# Mutating an antibody Fv against a molybdenum-binding protein

The target was the N-terminal domain of a molybdenum-binding protein from Coriobacteriia.

Target sequence: MSELANLKPTIRLSIMNPDSESGSLFGRGIANLCLGVRETGSLNASAKGMGMAYSKAWRIVKDTEAALGIQLLDRDGAHGSTLTEAGDKLLDAYVAIDKKLQEDAEKEFARILG

Starting Fv, numbered sequentially along each chain: VH: QVQLQESGPGLVKPSETLSLTCTVSGFFDGYSFYHWVRQAPGKGLEWLGVIPYLTNAAYNTPFTSRLTISVDTSKNQFSLKLSSVTAADTAVYYCARTDSSSNTHWGQGTLVTVSS VL: EIVLTQSPDFQSVTPKEKVTITCRASQSVGRALHWYQQKPDQSPKLLIKHASTLISGIPSRFSGSGSGTDFTLTINSLEAEDAATYYCQQSYDYRTTFGQGTKLEIK

Co-folded model of the target and the binder:
């Protein structure tokens, strides 16, 4: 029993459009890109904060928007980006649900092994 | 409510490594920026580095050769190691967390003195 | 590196007067500019995020304005407890920086 005491479960939430045939999902990567845009006003700065090339970050955003059928970012020309209202709401929901699931998983793990 | 607490030795000898740990109570999550900031006596605030979203650390340029910031998610801790210290590294060291709503909370700070 | 330059470095002010502190960035930071208050022997306290958003629990006499390179913190009708050092901080790129600080004292 003590050899399991250092273990913790982890959760990987993804949000999908069930009507999409694309494999692209709203997961941790796109959520973190959006959080960086919220903080900095710049997708480029957000990508740099994740150690990601800007072209890759842009492709992830475009692929996710296409798969979900919603626009996540407003592109304010070459110099900035902001979250759309839908993007802002989806991001808040993702973060809140993921935190709740992680808390519940840790409680259940402890209860079942306890 | 998130609380942060710095811990580590208050006295470090020149040329040695300064090592500090920040323990985060409440929600230690991957949607936050975790910072180290210092303040020399009578001086302004100096940002040292950050771990964005519990990923790779990024450092203030003068510190890139001496500074390592790491995280231990199992203990809700992140740490600072600053090598080859001198008297110029004497400061109050703060840890801080910027959450997903861009609110920043700070630890109480810990004074580290570099002296023989 | 983005350099933030505050003005003034120091100001001695009579209670109930309006105080204005400025922060100029060496390049545009959009609205990713924040204001902190620090009293002696205390941790910094966030007052305003993203140029103008007042933090919950901060008195309404504090306000912020600006975008791009020029930002202002305003204290309307200064109170005795507002004596402190004030810092601006940018988060435009992940390598954040602070202004040099503005020390505010009561006459």
């Amino acid at each position: 029993m003590s050899e399991l005491a250092n273990l913790k479960p982890t959760i990987r939430l993804s949000i999908m459009n069930p009507d999409s045939e694309s494999g692209s999902l709203f997961g941790r990567g796109i959520a973190n890109l959006c959080l960086g845009v919220r903080e900095t006003g710049s997708l480029n700065a957000s990508a740099k904060g994740m150690g990601m090339a800007y072209s890759k970050a842009w492709r992830i955003v475009k692929d996710t928007e296409a798969a979900l059928g919603i626009q996540l970012l407003d592109r304010d020309g070459a110099h900035g980006s902001t979250l759309t209202e839908a993007g802002d709401k989806l991001l808040d929901a993702y973060v809140a649900i993921d935190k709740k699931l992680q808390e519940d998983a840790e409680k259940e793990f402890a209860r079942i092994l306890g | 409510q998130v609380q942060l607490q710095e811990s580590g030795p208050g006295l470090v000898k020149p040329s040695e490594t300064l090592s500090l740990t920040c323990t985060v109570s409440g929600f230690f999550d991957g949607y936050s920026f975790y910072h180290w900031v210092r303040q020399a006596p009578g001086k302004g605030l100096e940002w040292l580095g950050v771990i964005p979203y519990l990923t790779n650390a990024a450092y203030n340029t003068p510190f890139t050769s001496r500074l390592t910031i790491s995280v231990d998610t199992s203990k809700n801790q992140f740490s600072l190691k600053l090598s080859s210290v001198t008297a110029a590294d004497t400061a109050v060291y703060y840890c801080a967390r910027t959450d997903s709503s861009s609110n920043t909370h700070w630890g109480q700070g810990t004074l580290v003195t570099v002296s023989s | 590196e983005i350099v933030l330059t505050q003005s003034p470095d120091f100001q001695s002010v009579t209670p109930k007067e309006k105080v204005t502190i400025t922060c100029r960035a060496s390049q545009s930071v959009g609205r990713a500019l924040h204001w902190y208050q620090q009293k002696p022997d205390q941790s910094p306290k966030l007052l305003i995020k993203h140029a103008s958003t007042l933090i919950s629990g901060i008195p309404s006499r504090f306000s912020g304005s600006g975008s791009g390179t020029d930002f202002t913190l305003t204290i309307n009708s200064l109170e005795a407890e507002d004596a402190a050092t004030y810092y601006c901080q940018q988060s435009y790129d992940y390598r954040t920086t602070f202004g040099q600080g503005t020390k505010l004292e009561i006459k």

All structures and binding effects here were computed, and none was checked at the bench.

## Light Y92T+D93K

In CDR-L3, light Y92 rested against target S42, and light D93 grazed target A45. With both mutated, the Fv was predicted to bind far more loosely than the starting design. The mutant could not be placed reliably on the target, so neither the lost ring nor the reversed charge could be singled out.

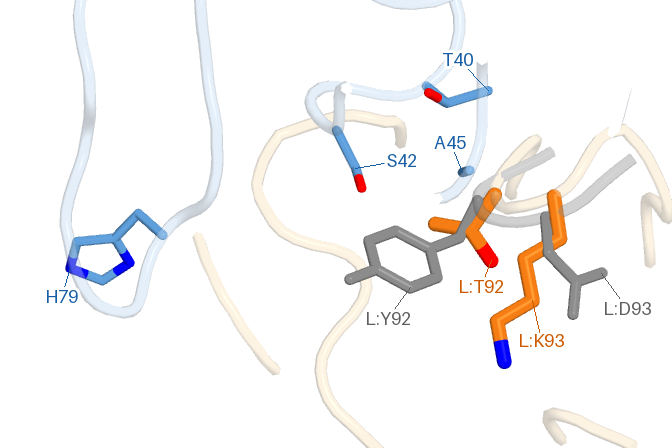
Light Y92T+D93K near target T40, S42, A45 and H79, with old side chains gray, new ones orange and target residues blue. These views use one predicted model apiece and draw its polar contacts as dashes; only those that persist from model to model count as bonds in the text.

## Heavy P52Q

Heavy P52, in CDR-H2, made only glancing contact with target G49. For the glutamine mutant, expected binding was on par with the starting design's. The longer side chain packed against G49, apparently without net benefit, and proline stayed.

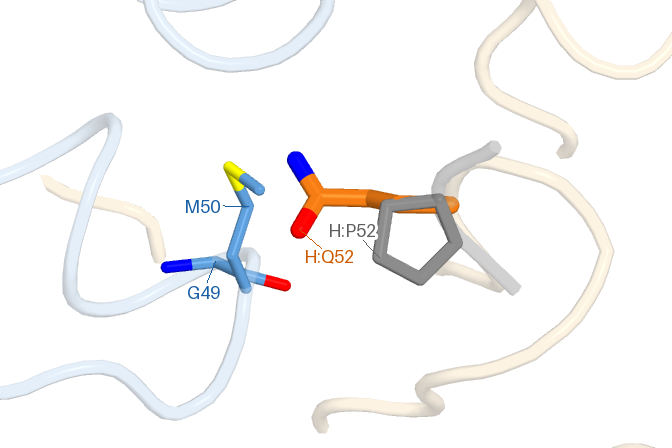
Heavy P52Q beside target G49 and M50.

## Heavy S100L

Heavy S100, in CDR-H3, hydrogen-bonded through its backbone to target R38. The calculations indicated that leucine strongly disfavored complex formation. No dependable binding geometry emerged. Leucine has the same backbone groups, so its bulk may have kept the loop from seating.

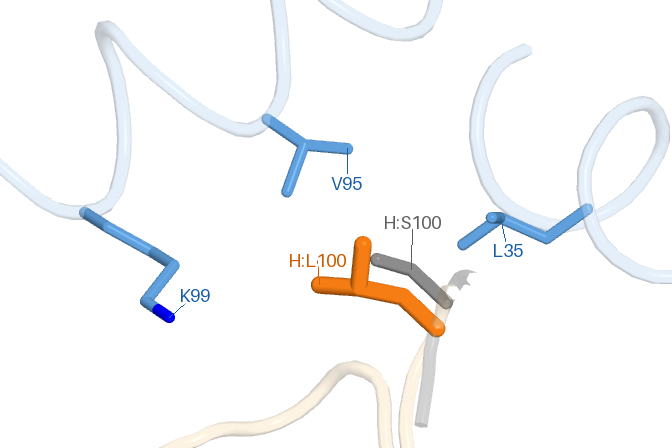
Heavy S100L with target L35, V95 and K99.

## Light Y92R

Light Y92, which lay against target S42, became arginine. This mutant was predicted to bind more tightly and became the best design so far. R92 hydrogen-bonded to the backbone of target T40 and H79. Its long reach and several hydrogen-bond donors probably suited the exposed carbonyls there.

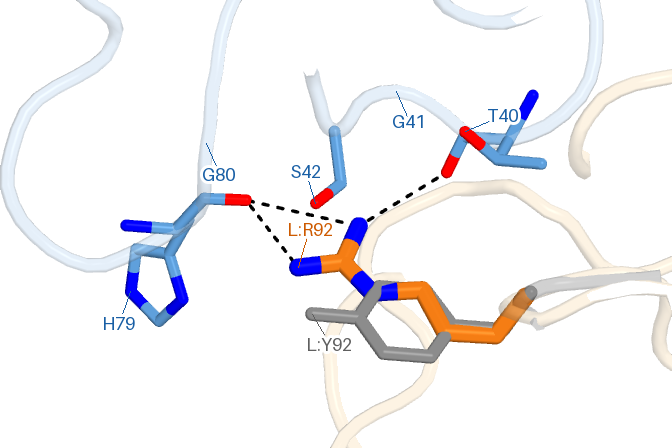
Light Y92R among target T40, G41, S42, H79 and G80.

## Heavy D29E

Heavy D29, in CDR-H1, formed a salt bridge with target K99. With glutamate, binding was expected to be weaker than in the best design so far. E29 kept the bridge and packed against K99, but heavy Y53 lost its hydrogen bond to the target G36 backbone. The extra methylene may have shifted the neighboring loops.

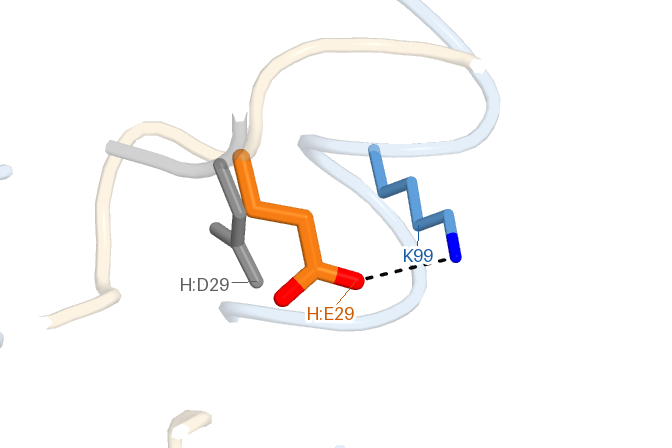
Heavy D29E next to target K99.

## Heavy S101R

Heavy S101, in CDR-H3, had no consistent contact with the target. In the calculations, arginine here favored complex formation, and it was carried forward with light Y92R. R101 packed against target D92 and formed a salt bridge with it, while light R92 picked up contact with target S42. The new charge pair presumably outweighed repulsion from nearby target R38.

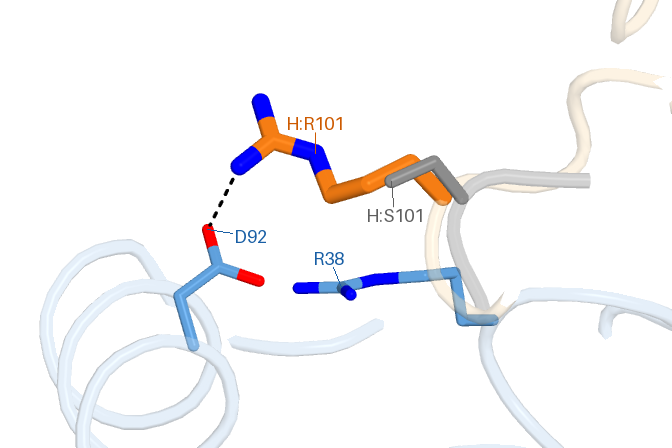
Heavy S101R with target R38 and D92.

## Light A32G

Light A32, in CDR-L1, sat against target T40. Trimmed to glycine, it gave an Fv predicted to bind far more loosely than the best design so far. The T40 contact disappeared, along with the hydrogen bonds from light H50 and S91 to target E39. One methyl group seemed to hold the surrounding polar contacts in register.

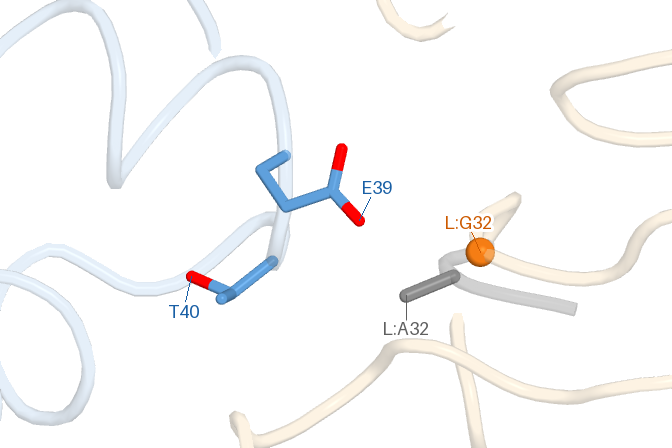
Light A32G beside target E39 and T40.

## Heavy F27N+S102Y

Heavy F27, in CDR-H1, had no persistent contact at this stage, while heavy S102, in CDR-H3, hydrogen-bonded to target E39. Expected binding for the double mutant was far weaker than for the best design so far.

N27 only brushed target K99, and Y102 leaned on E39 without the hydrogen bond. Light H50 and R92 lost their bonds to the backbone of target E39 and G41, respectively, although heavy R101 gained a salt bridge to target D88. Crowding by tyrosine was a plausible cause, but neither mutation was tried alone.

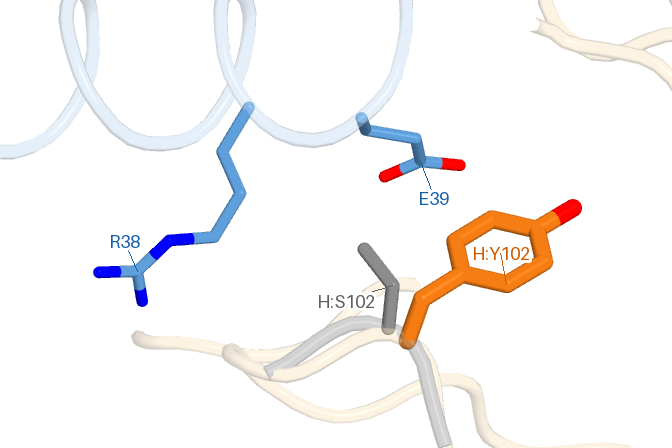
Heavy S102Y near target R38 and E39.

## Light R92Y

This reversion removed light R92, which bonded to the backbone of target T40 and G41 and touched target S42. The calculations indicated that it disfavored complex formation, so arginine stayed. Tyrosine packed against target S42 and A45, which apparently could not make up for the lost hydrogen bonds.

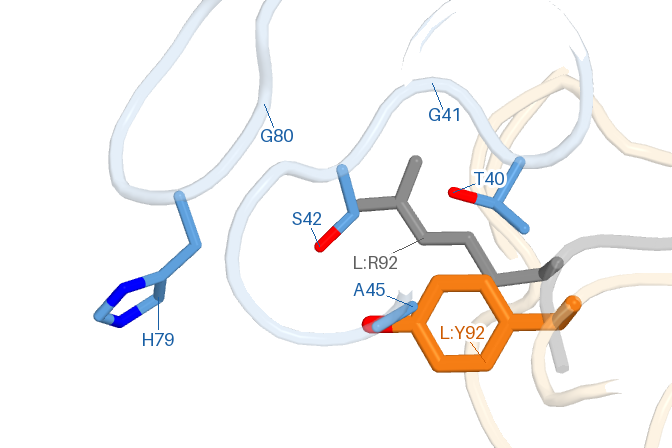
Light R92Y with target T40, G41, S42, A45, H79 and G80.

## Heavy A58F + light Y94F

Heavy A58, in CDR-H2, made no lasting contact, and light Y94, in CDR-L3, lay against target G49. With phenylalanine at both, the Fv was predicted to bind more tightly and became the best design so far.

Both rings packed against G49, light F94 also reached target T40, and heavy Y53 gained a hydrogen bond to the target N32 backbone. Glycine leaves its backbone accessible to flat rings, which may explain the gain, though each mutation's share was unresolved.

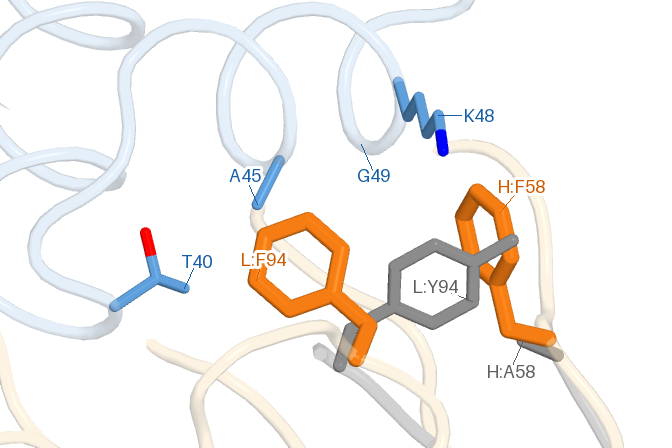
Heavy A58F + light Y94F around target T40, A45, K48 and G49.

## Heavy R101N+S102D

Heavy R101 supplied the salt bridge to target D92, and heavy S102 a hydrogen bond to target E39. For this mutant, binding was expected to be far weaker than for the best design so far. Modeling gave no trustworthy complex to inspect. Removing a positive charge and adding a negative one beside two target acids was a likely explanation.

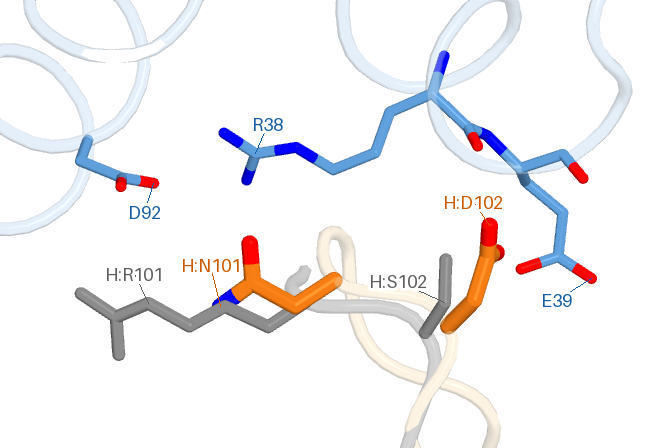
Heavy R101N+S102D laid onto the earlier design's pose, with target R38, E39 and D92.

## Heavy F27Y

In the best design so far, heavy F27 packed against target K99. Tyrosine was calculated to be about neutral toward complex formation and was not kept. Its ring made the same contact, suggesting that the hydroxyl added little.

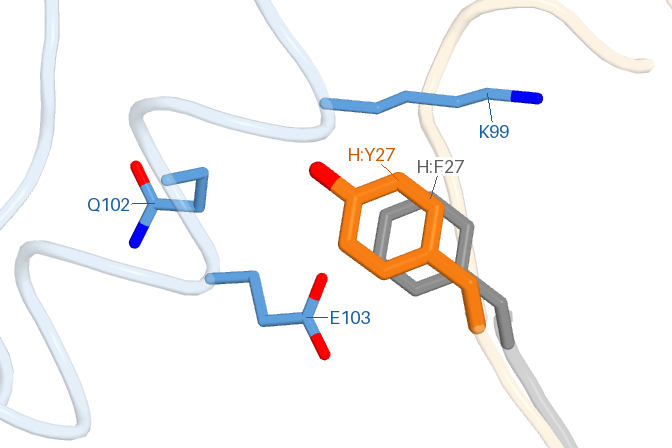
Heavy F27Y near target K99, Q102 and E103.

## Light R92K

Light R92 was hydrogen-bonded to the backbone of target T40, G41 and H79. The lysine mutant was predicted to bind more loosely than the best design so far. K92 merely skimmed target T40 and A45. Since the charge was unchanged, arginine's advantage probably lay in its branched guanidinium group, which can span several carbonyls.

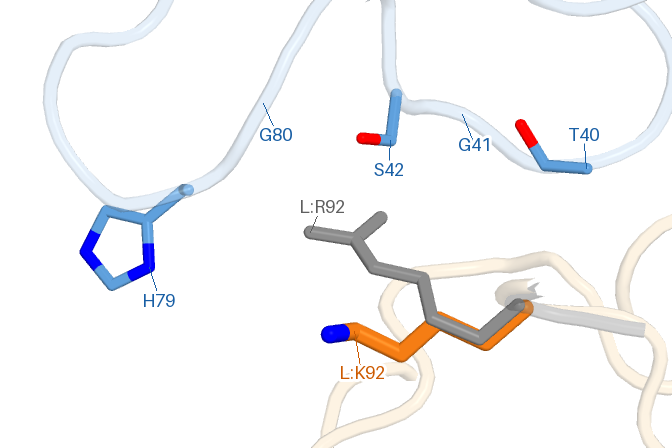
Light R92K among target T40, G41, S42, H79 and G80.

## Heavy F27G + light R92M

These mutations replaced the heavy F27 ring on target K99 and the light R92 side chain bonded to target T40, G41 and H79. Expected binding fell far below that of the best design so far. G27 kept no regular contact, and M92 only grazed target T40, S42, A45 and H79. Methionine cannot donate arginine's hydrogen bonds, and glycine may have loosened CDR-H1, so both could have contributed.

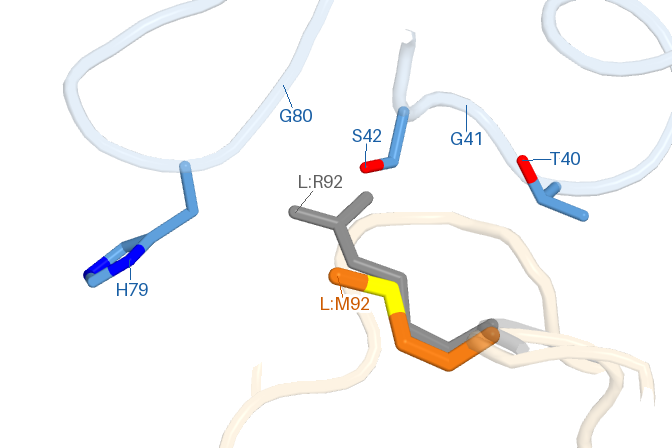
Light R92M with target T40, G41, S42, H79 and G80.

## Heavy P52I

Heavy P52 still only brushed target G49. The calculations indicated that isoleucine favored complex formation, and it joined the best design so far. I52 packed against G49, and heavy N56 gained a hydrogen bond to that residue's backbone, although heavy Y53 lost contact with target L35 and its bond to target G36.

Glutamine had also reached G49 without a predicted gain, so a branched hydrophobe may have fitted better. However, glutamine was tried before the two phenylalanines were present.

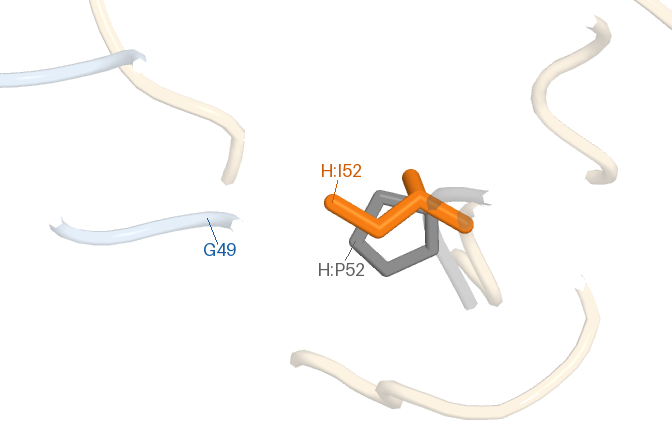
Heavy P52I beside target G49.

## Heavy Y53F

Heavy Y53, in CDR-H2, packed against target N32 and M50 and hydrogen-bonded to the N32 backbone. The phenylalanine mutant was predicted to bind much like the best design so far, so tyrosine stayed. F53 lacked the bond but lay against target N32 and L35, suggesting that ring packing mattered more than the hydroxyl.

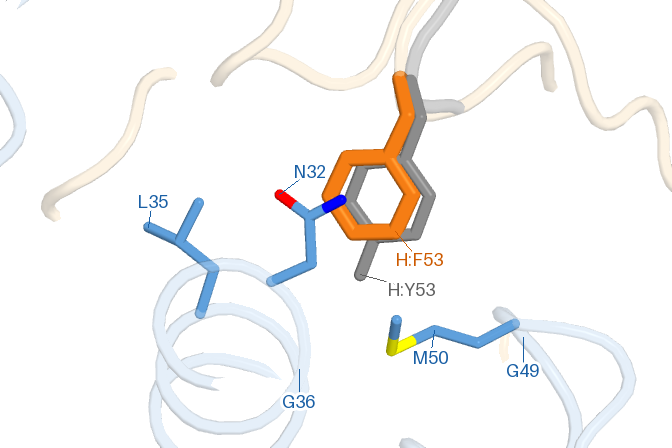
Heavy Y53F with target N32, L35, G36, G49 and M50.

## Light H50Y

Light H50, in CDR-L2, hydrogen-bonded to the backbone of target R38 and E39. With tyrosine, expected binding was on par with the best design so far, and histidine was retained. Y50 kept the R38 bond and packed against that residue, perhaps offsetting the lost E39 bond.

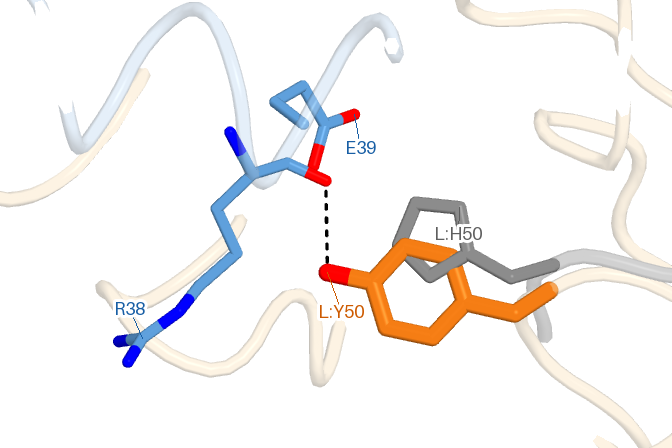
Light H50Y near target R38 and E39.

## The overall best design and what the predictions favored

The top-ranked Fv carried heavy P52I+A58F+S101R and light Y92R+Y94F. It had a confidently modeled interface and was predicted to bind far more tightly than the starting design.

Final sequences: VH: QVQLQESGPGLVKPSETLSLTCTVSGFFDGYSFYHWVRQAPGKGLEWLGVIIYLTNAFYNTPFTSRLTISVDTSKNQFSLKLSSVTAADTAVYYCARTDSRSNTHWGQGTLVTVSS VL: EIVLTQSPDFQSVTPKEKVTITCRASQSVGRALHWYQQKPDQSPKLLIKHASTLISGIPSRFSGSGSGTDFTLTINSLEAEDAATYYCQQSRDFRTTFGQGTKLEIK

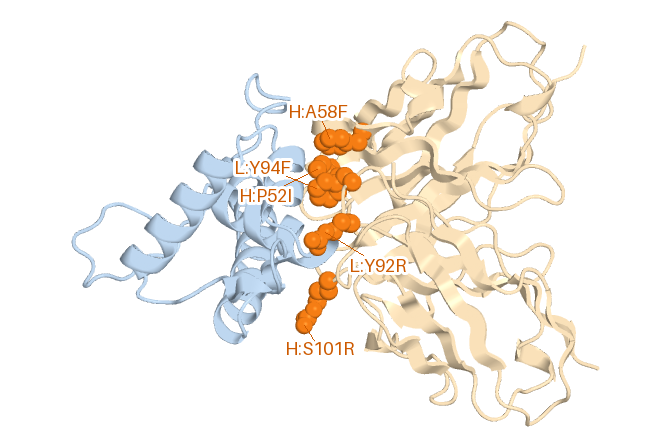
The whole final complex, with the target pale blue, the binder pale orange and side chains differing from the start as orange spheres.

Around target R38 to G41, the predictions favored small binder residues that preserved close packing and hydrogen bonds: light A32 and heavy S100 and S102, alongside light H50 and S91. They favored arginine at light 92, to reach backbone carbonyls, and at heavy 101, to pair with target D92. Around target G49 they preferred hydrophobic side chains, namely heavy I52 and the pair of heavy F58 and light F94.

Heavy D29 suited target K99 better than glutamate did in the models. Heavy Y31 and F33 covered target L35, with Y31 also bonding to target D98, though neither was varied. Heavy 27 and 53 accepted either phenylalanine or tyrosine, and light 50 accepted tyrosine.

The predictions argued against glycine at light 32, leucine at heavy 100 and replacing light R92, even with lysine. On the evidence of double mutants only, they also disfavored a bulky or acidic residue at heavy 102, facing target E39.